User: A tryptophan in a loop stands out at this site, beside a helix and a strand dotted with charges. The target is an anti-sigma regulatory factor (Ser/Thr protein kinase) from Actinokineospora, possibly just one domain of it.

Target sequence: MTTHQDLAVFSTTVPARAEQLAPLRGRIRGWLAGLRVPTAVRQDVVLAAHEAISDAIDQPRDDRDATVTLHWDRDVVVLTAVDHFTWTARAQHGEHPGERRLRVISRVAERVDLDIDADRGTLTAYFSVPRVIQSR

Starting minibinder: PMTVEELIAKAKKLIEENDDFAKIARILKEAFQNANPEQRKEIKELLDKAGDKQYEQIKKSRKENQ

Predicted complex (target, then binder):
Amino acid sequence: MTTHQDLAVFSTTVPARAEQLAPLRGRIRGWLAGLRVPTAVRQDVVLAAHEAISDAIDQPRDDRDATVTLHWDRDVVVLTAVDHFTWTARAQHGEHPGERRLRVISRVAERVDLDIDADRGTLTAYFSVPRVIQSR
Amino acid sequence: PMTVEELIAKAKKLIEENDDFAKIARILKEAFQNANPEQRKEIKELLDKAGDKQYEQIKKSRKENQ
């Protein structure tokens, strides 16, 4: 058995606090770069993960953690965020903050699935990794 | 305030019209809070359908932009 199991899956649980965002972005970017994921896709994944964790941070909660998982499945990077997008806050200025964040994620991801439950939600976002075509 | 049934009906209309996934998801999440178990099952199915429609639209758009 090789020691490559960490090359295909990244998973981290951090306190849902703003000071965790920059370290989280750096870790995700480094992991994707190590797998040679194209820069444009890396930026999209980092943005989506940032938005998912920011939603958890914005809502008052007792010392909750946020879990982010990244998985490379052939031609697709898969982002999973758990315990987030529990949109119980009332709309402000005609739009829910969670809706705005999900719209940003949906703009950069190829596909977004949302699985909801009474106490939590799971967001799964898919990012295609295109083959690099060397042409002019 | 809209009832669960009214929210579900609104979501179905938006899905049929291929409207914004984030808007549909918010409406279905709002419905979920007061939904009974059968309505919650339907809401989850509608979320899956909305995601499928968005994915189909993205695939179609990419094919046309070659």

How do they fit together?

Expert: The structures and outcomes here are all computed predictions from a structural model, likely to hold but not measured. The binder's second helix lies against the target's W87 and the helix bearing E99 and L102, while its third follows the strand around R111. Each mutant is compared with the baseline, the best design so far.

User: What does the binder swap D48E do?

Expert: The calculation has no real preference. Neither acid, on the third helix, makes a steady target contact, so the extra length seems to matter little. The starting design remains the baseline.

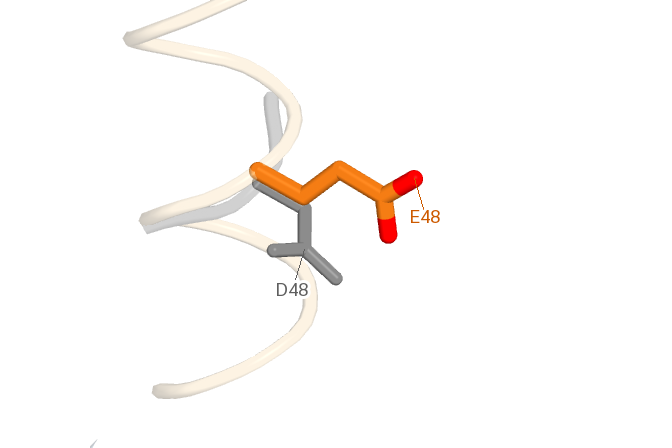
D48E, with no target residue close enough to draw; close-ups show the old side chain in gray, the new in orange and target residues in blue. Throughout, dashed lines are the polar contacts of just the one model drawn; only those that persist from model to model count as bonds in the text.

User: And K44L, on the same helix?

Expert: It is strongly disfavored by the calculation. K44 hydrogen-bonds to the backbone of target I116, which leucine's side chain cannot do. The mutant has no reliable placement on the target, suggesting that this polar link matters.

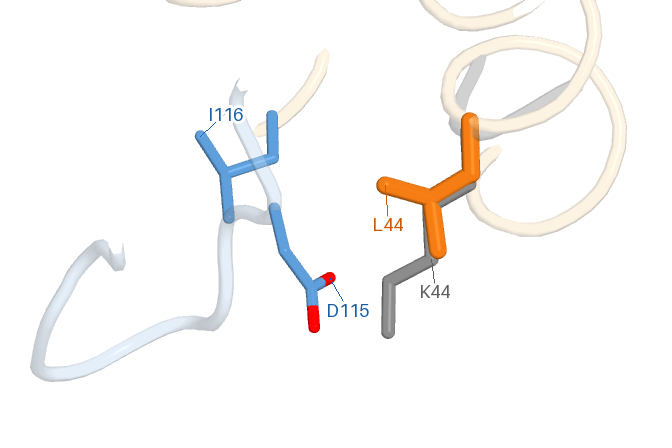
K44L overlaid on the baseline pose, with target D115 and I116.

User: What about G51E?

Expert: The calculation favors it, making it the new baseline. Glycine, in the third helix, only grazes target V112. Glutamate forms a salt bridge with R111, hydrogen-bonds to the L114 backbone and rests against D113, despite their like charges. Binder K44 also gains a salt bridge with D117. The added polar links probably outweigh the repulsion.

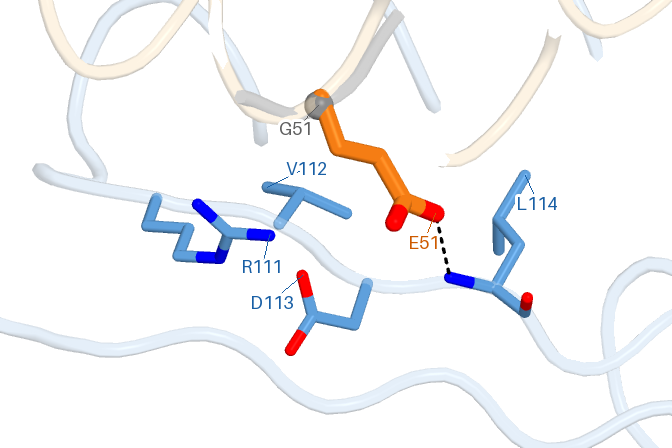
G51E with target R111, V112, D113 and L114.

User: What if that residue becomes serine, E51S?

Expert: This is favored too, and replaces the baseline. Serine gives up glutamate's contacts for a hydrogen bond to the backbone of target V112, and binder K29 gains one to the A118 backbone. A small hydroxyl plausibly grips the strand without pressing a negative charge against D113.

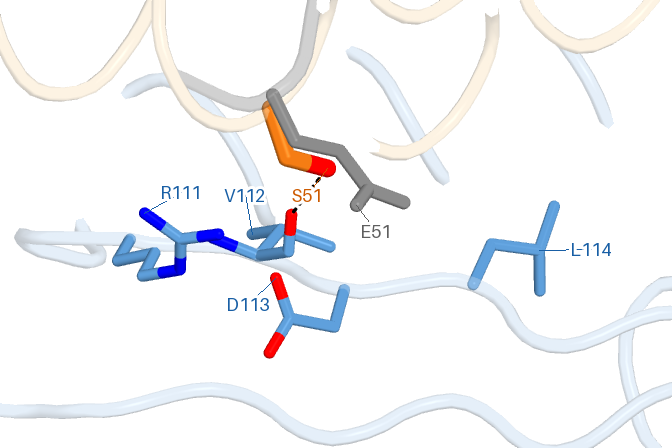
E51S with target R111, V112, D113 and L114.

User: How does A22L fare, on the second helix?

Expert: The calculation strongly disfavors it. Alanine nestles against target E99, L102 and R103, whereas leucine leaves the binding mode uncertain. There is probably too little room for a branched side chain.

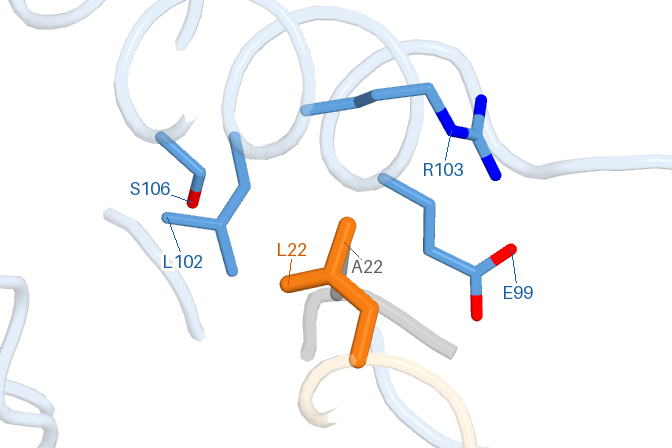
A22L with target E99, L102, R103 and S106.

User: And S51A?

Expert: Alanine is disfavored, so serine stays. Without the hydroxyl, the bond to the target's V112 backbone disappears, and the methyl only brushes R111, V112 and D113. Small size alone is apparently not enough.

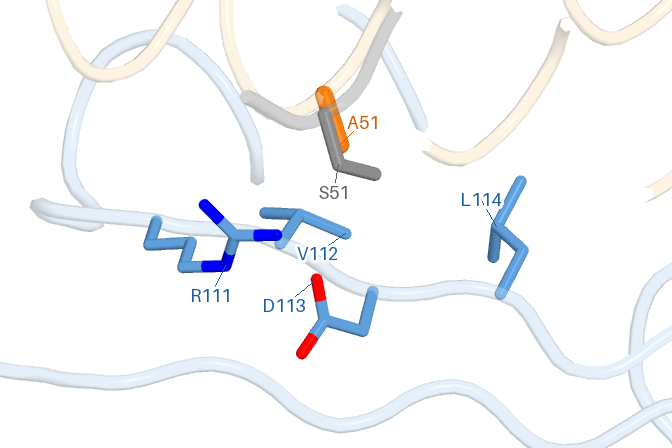
S51A with target R111, V112, D113 and L114.

User: What happens with S51W?

Expert: It is heavily disfavored by the calculation. Tryptophan lies against target S106, R111 and V112 but forfeits serine's hydrogen bond. Binder F21 also loses touch with V112, and F32 with A118, as though the bulky ring pushes the surfaces out of register.

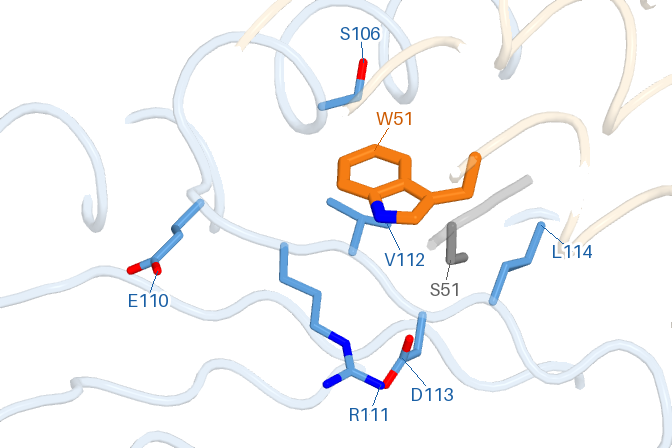
S51W with target S106 and E110 through L114.

User: Does reversing a charge with D48K matter?

Expert: It is neither favored nor disfavored, and the baseline holds. Aspartate only skims target R111. Lysine puts a like charge near that arginine, but its flexible chain may keep the cost low.

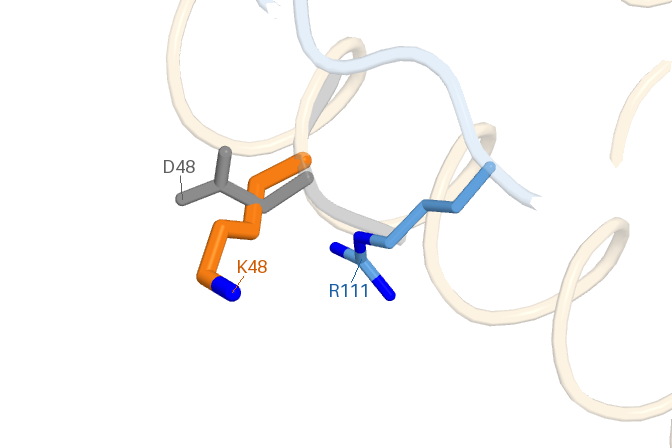
D48K with target R111.

User: What about F21D, on the second helix?

Expert: This swap is sharply disfavored. Phenylalanine covers the target's hydrophobic L102 and V112, and with aspartate the model finds no convincing pose. Trading the ring for a charge likely removes a nonpolar anchor, and burying a carboxylate is costly.

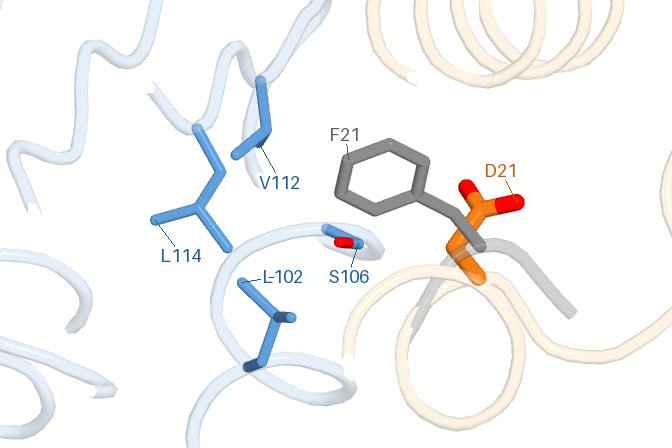
F21D with target L102, S106, V112 and L114.

User: And A22R?

Expert: The calculation strongly disfavors arginine. Alanine's fit against target E99, L102 and R103 gives way to an uncertain pose, even though arginine could in principle pair with E99. As with leucine, size is the likely obstacle.

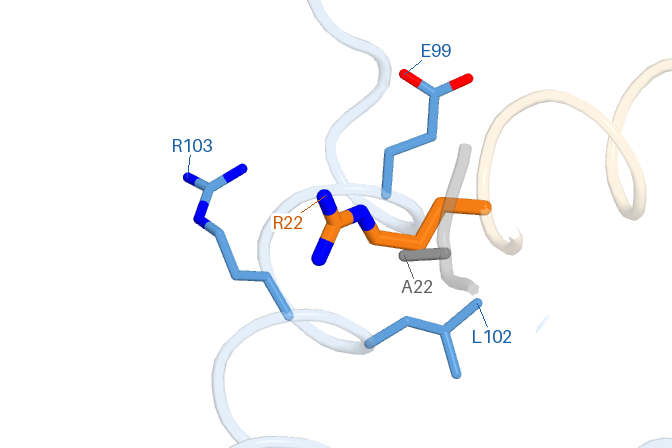
A22R with target E99, L102 and R103.

User: What does R40E do, on the third helix?

Expert: It is strongly disfavored. Arginine has only a glancing contact with target A118, and glutamate has no steady partner. Binder K29 loses its bond to the A118 backbone, but that also happens with D48K at no evident cost. The contacts do not explain so large an effect.

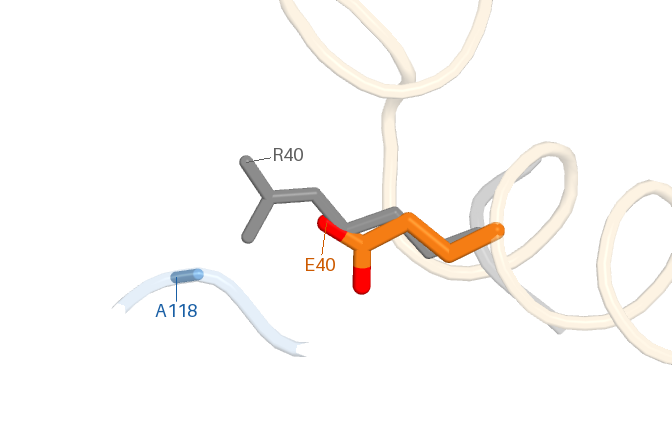
R40E with target A118.

User: How about Y55Q, farther along that helix?

Expert: Glutamine is favored by the calculation and joins the baseline. It keeps tyrosine's packing against target E110 and R111 and adds a hydrogen bond to R111. Binder D48 gains a salt bridge with R111, while R62 loses one with E110. A slimmer, polar side chain seems to suit this charged patch.

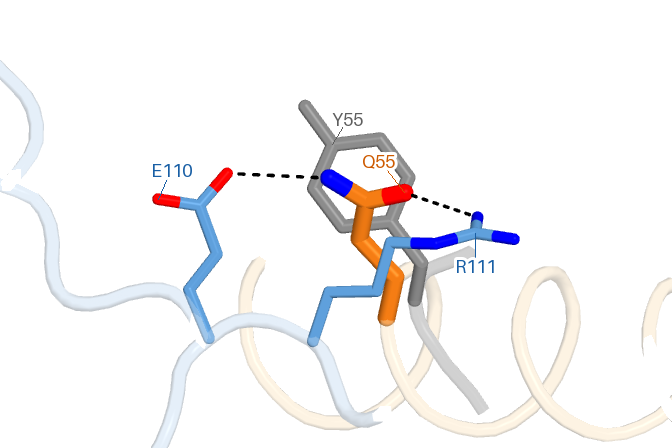
Y55Q with target E110 and R111.

User: And S51Y?

Expert: The calculation heavily disfavors it. In this baseline, serine hydrogen-bonds to both the V112 backbone and D113 of the target. Tyrosine yields no dependable pose, probably because its hydroxyl sits on a ring too large for the space.

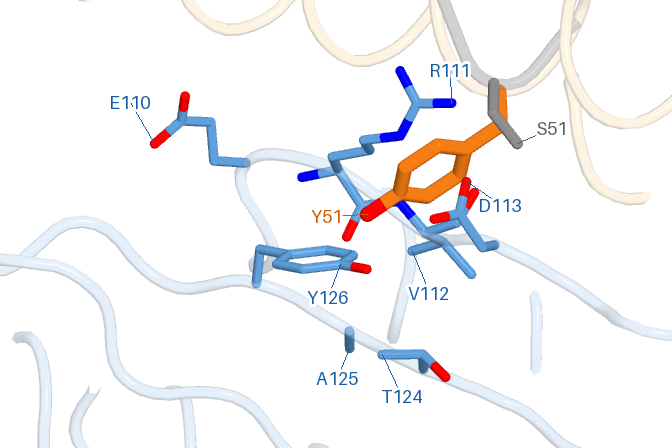
S51Y overlaid on the baseline pose, with target E110 through D113 and T124 through Y126.

User: What comes of F32W, on the second helix?

Expert: The calculation is indifferent, so phenylalanine stays. Both rings rest on target I116 and D117, and the larger one finds no additional partner.

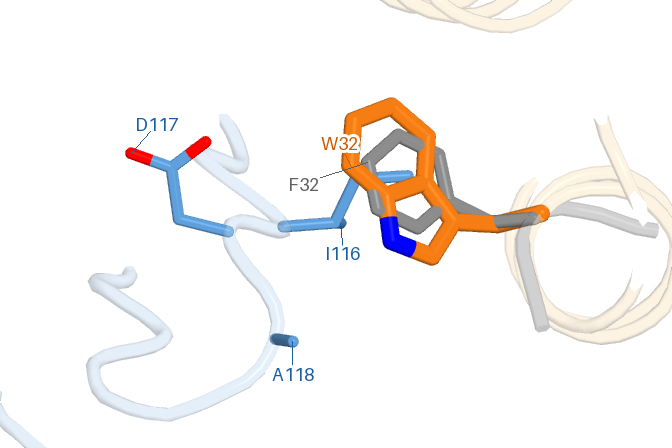
F32W with target I116, D117 and A118.

User: What about S51D?

Expert: Aspartate is strongly disfavored. Serine's bonds to target V112 and D113 give way to an unsettled pose. Charge alone cannot explain this, since glutamate is favored over glycine here. The shorter aspartate may hold its charge near D113 without reaching glutamate's compensating partners.

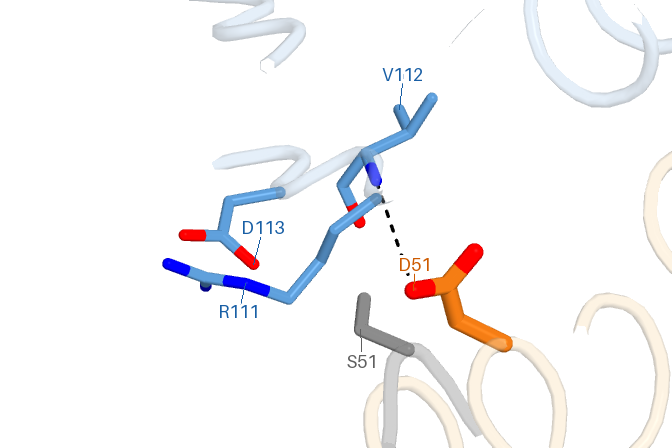
S51D with target R111, V112 and D113.

User: And L47F, on the third helix?

Expert: It comes out level, leaving the baseline unchanged. Leucine and phenylalanine both contact target L114 and I116, so this hydrophobic patch appears to accept either shape. Binder D48 loses its salt bridge with R111 without an evident penalty.

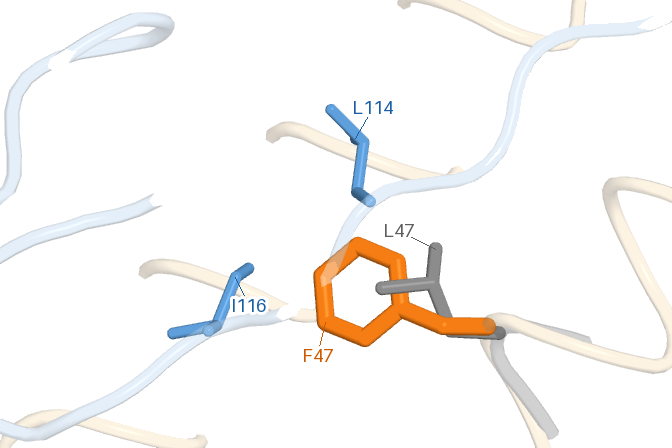
L47F with target L114 and I116.

User: What does D20Q do, in the loop before the second helix?

Expert: The calculation favors neither residue, and aspartate stays. Glutamine still lies against target R103 but drops both the salt bridge to it and the like-charge approach to E99. The two changes may cancel.

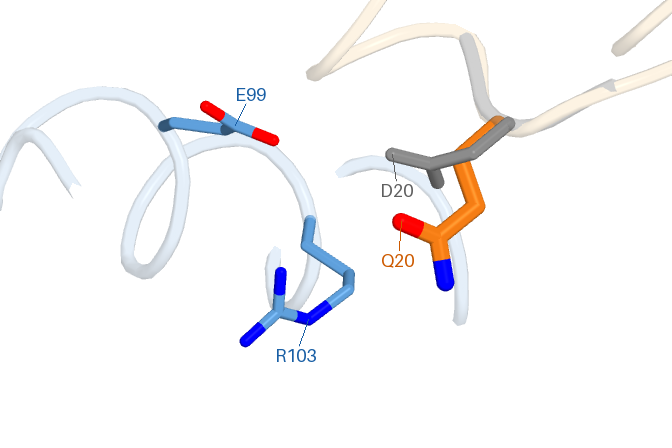
D20Q with target E99 and R103.

User: Which design is best overall?

Expert: The one carrying G51S, reached through glutamate, and Y55Q. The calculation strongly favors it over the start, and its predicted interface is confident.

Final sequence: PMTVEELIAKAKKLIEENDDFAKIARILKEAFQNANPEQRKEIKELLDKASDKQQEQIKKSRKENQ

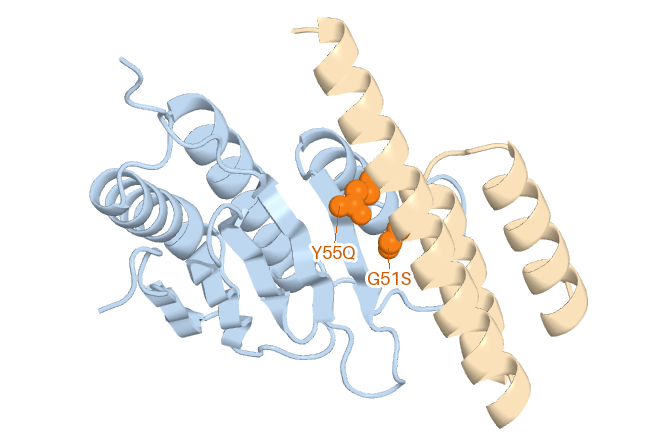
The final complex, with the target in pale blue, the binder in pale orange and side chains that differ from the start as orange spheres.

User: So what does this target want from a binder?

Expert: The predictions favor hydrophobic anchors beside well-fitted polar contacts. On the binder's second helix, F21 supplies a ring for target L102 and V112, and A22 stays tiny against the target helix. Binder L47 and F32 cover the region around I116, and both tolerate a larger aromatic side chain.

Along the target strand, the predictions favor a small hydroxyl at binder position 51, bonding to V112 and D113, and glutamine at 55, bonding to R111. Lysine at 44 is worth keeping for its polar reach to the I116 and D117 loop. R40 is worth keeping too, though the reason is unclear. Binder positions 20 and 48 accept the swaps tried.

The swaps to avoid, by these predictions, are bulk at 22, an acid at 21 or 40, leucine at 44, and large rings, aspartate or, less severely, alanine at 51.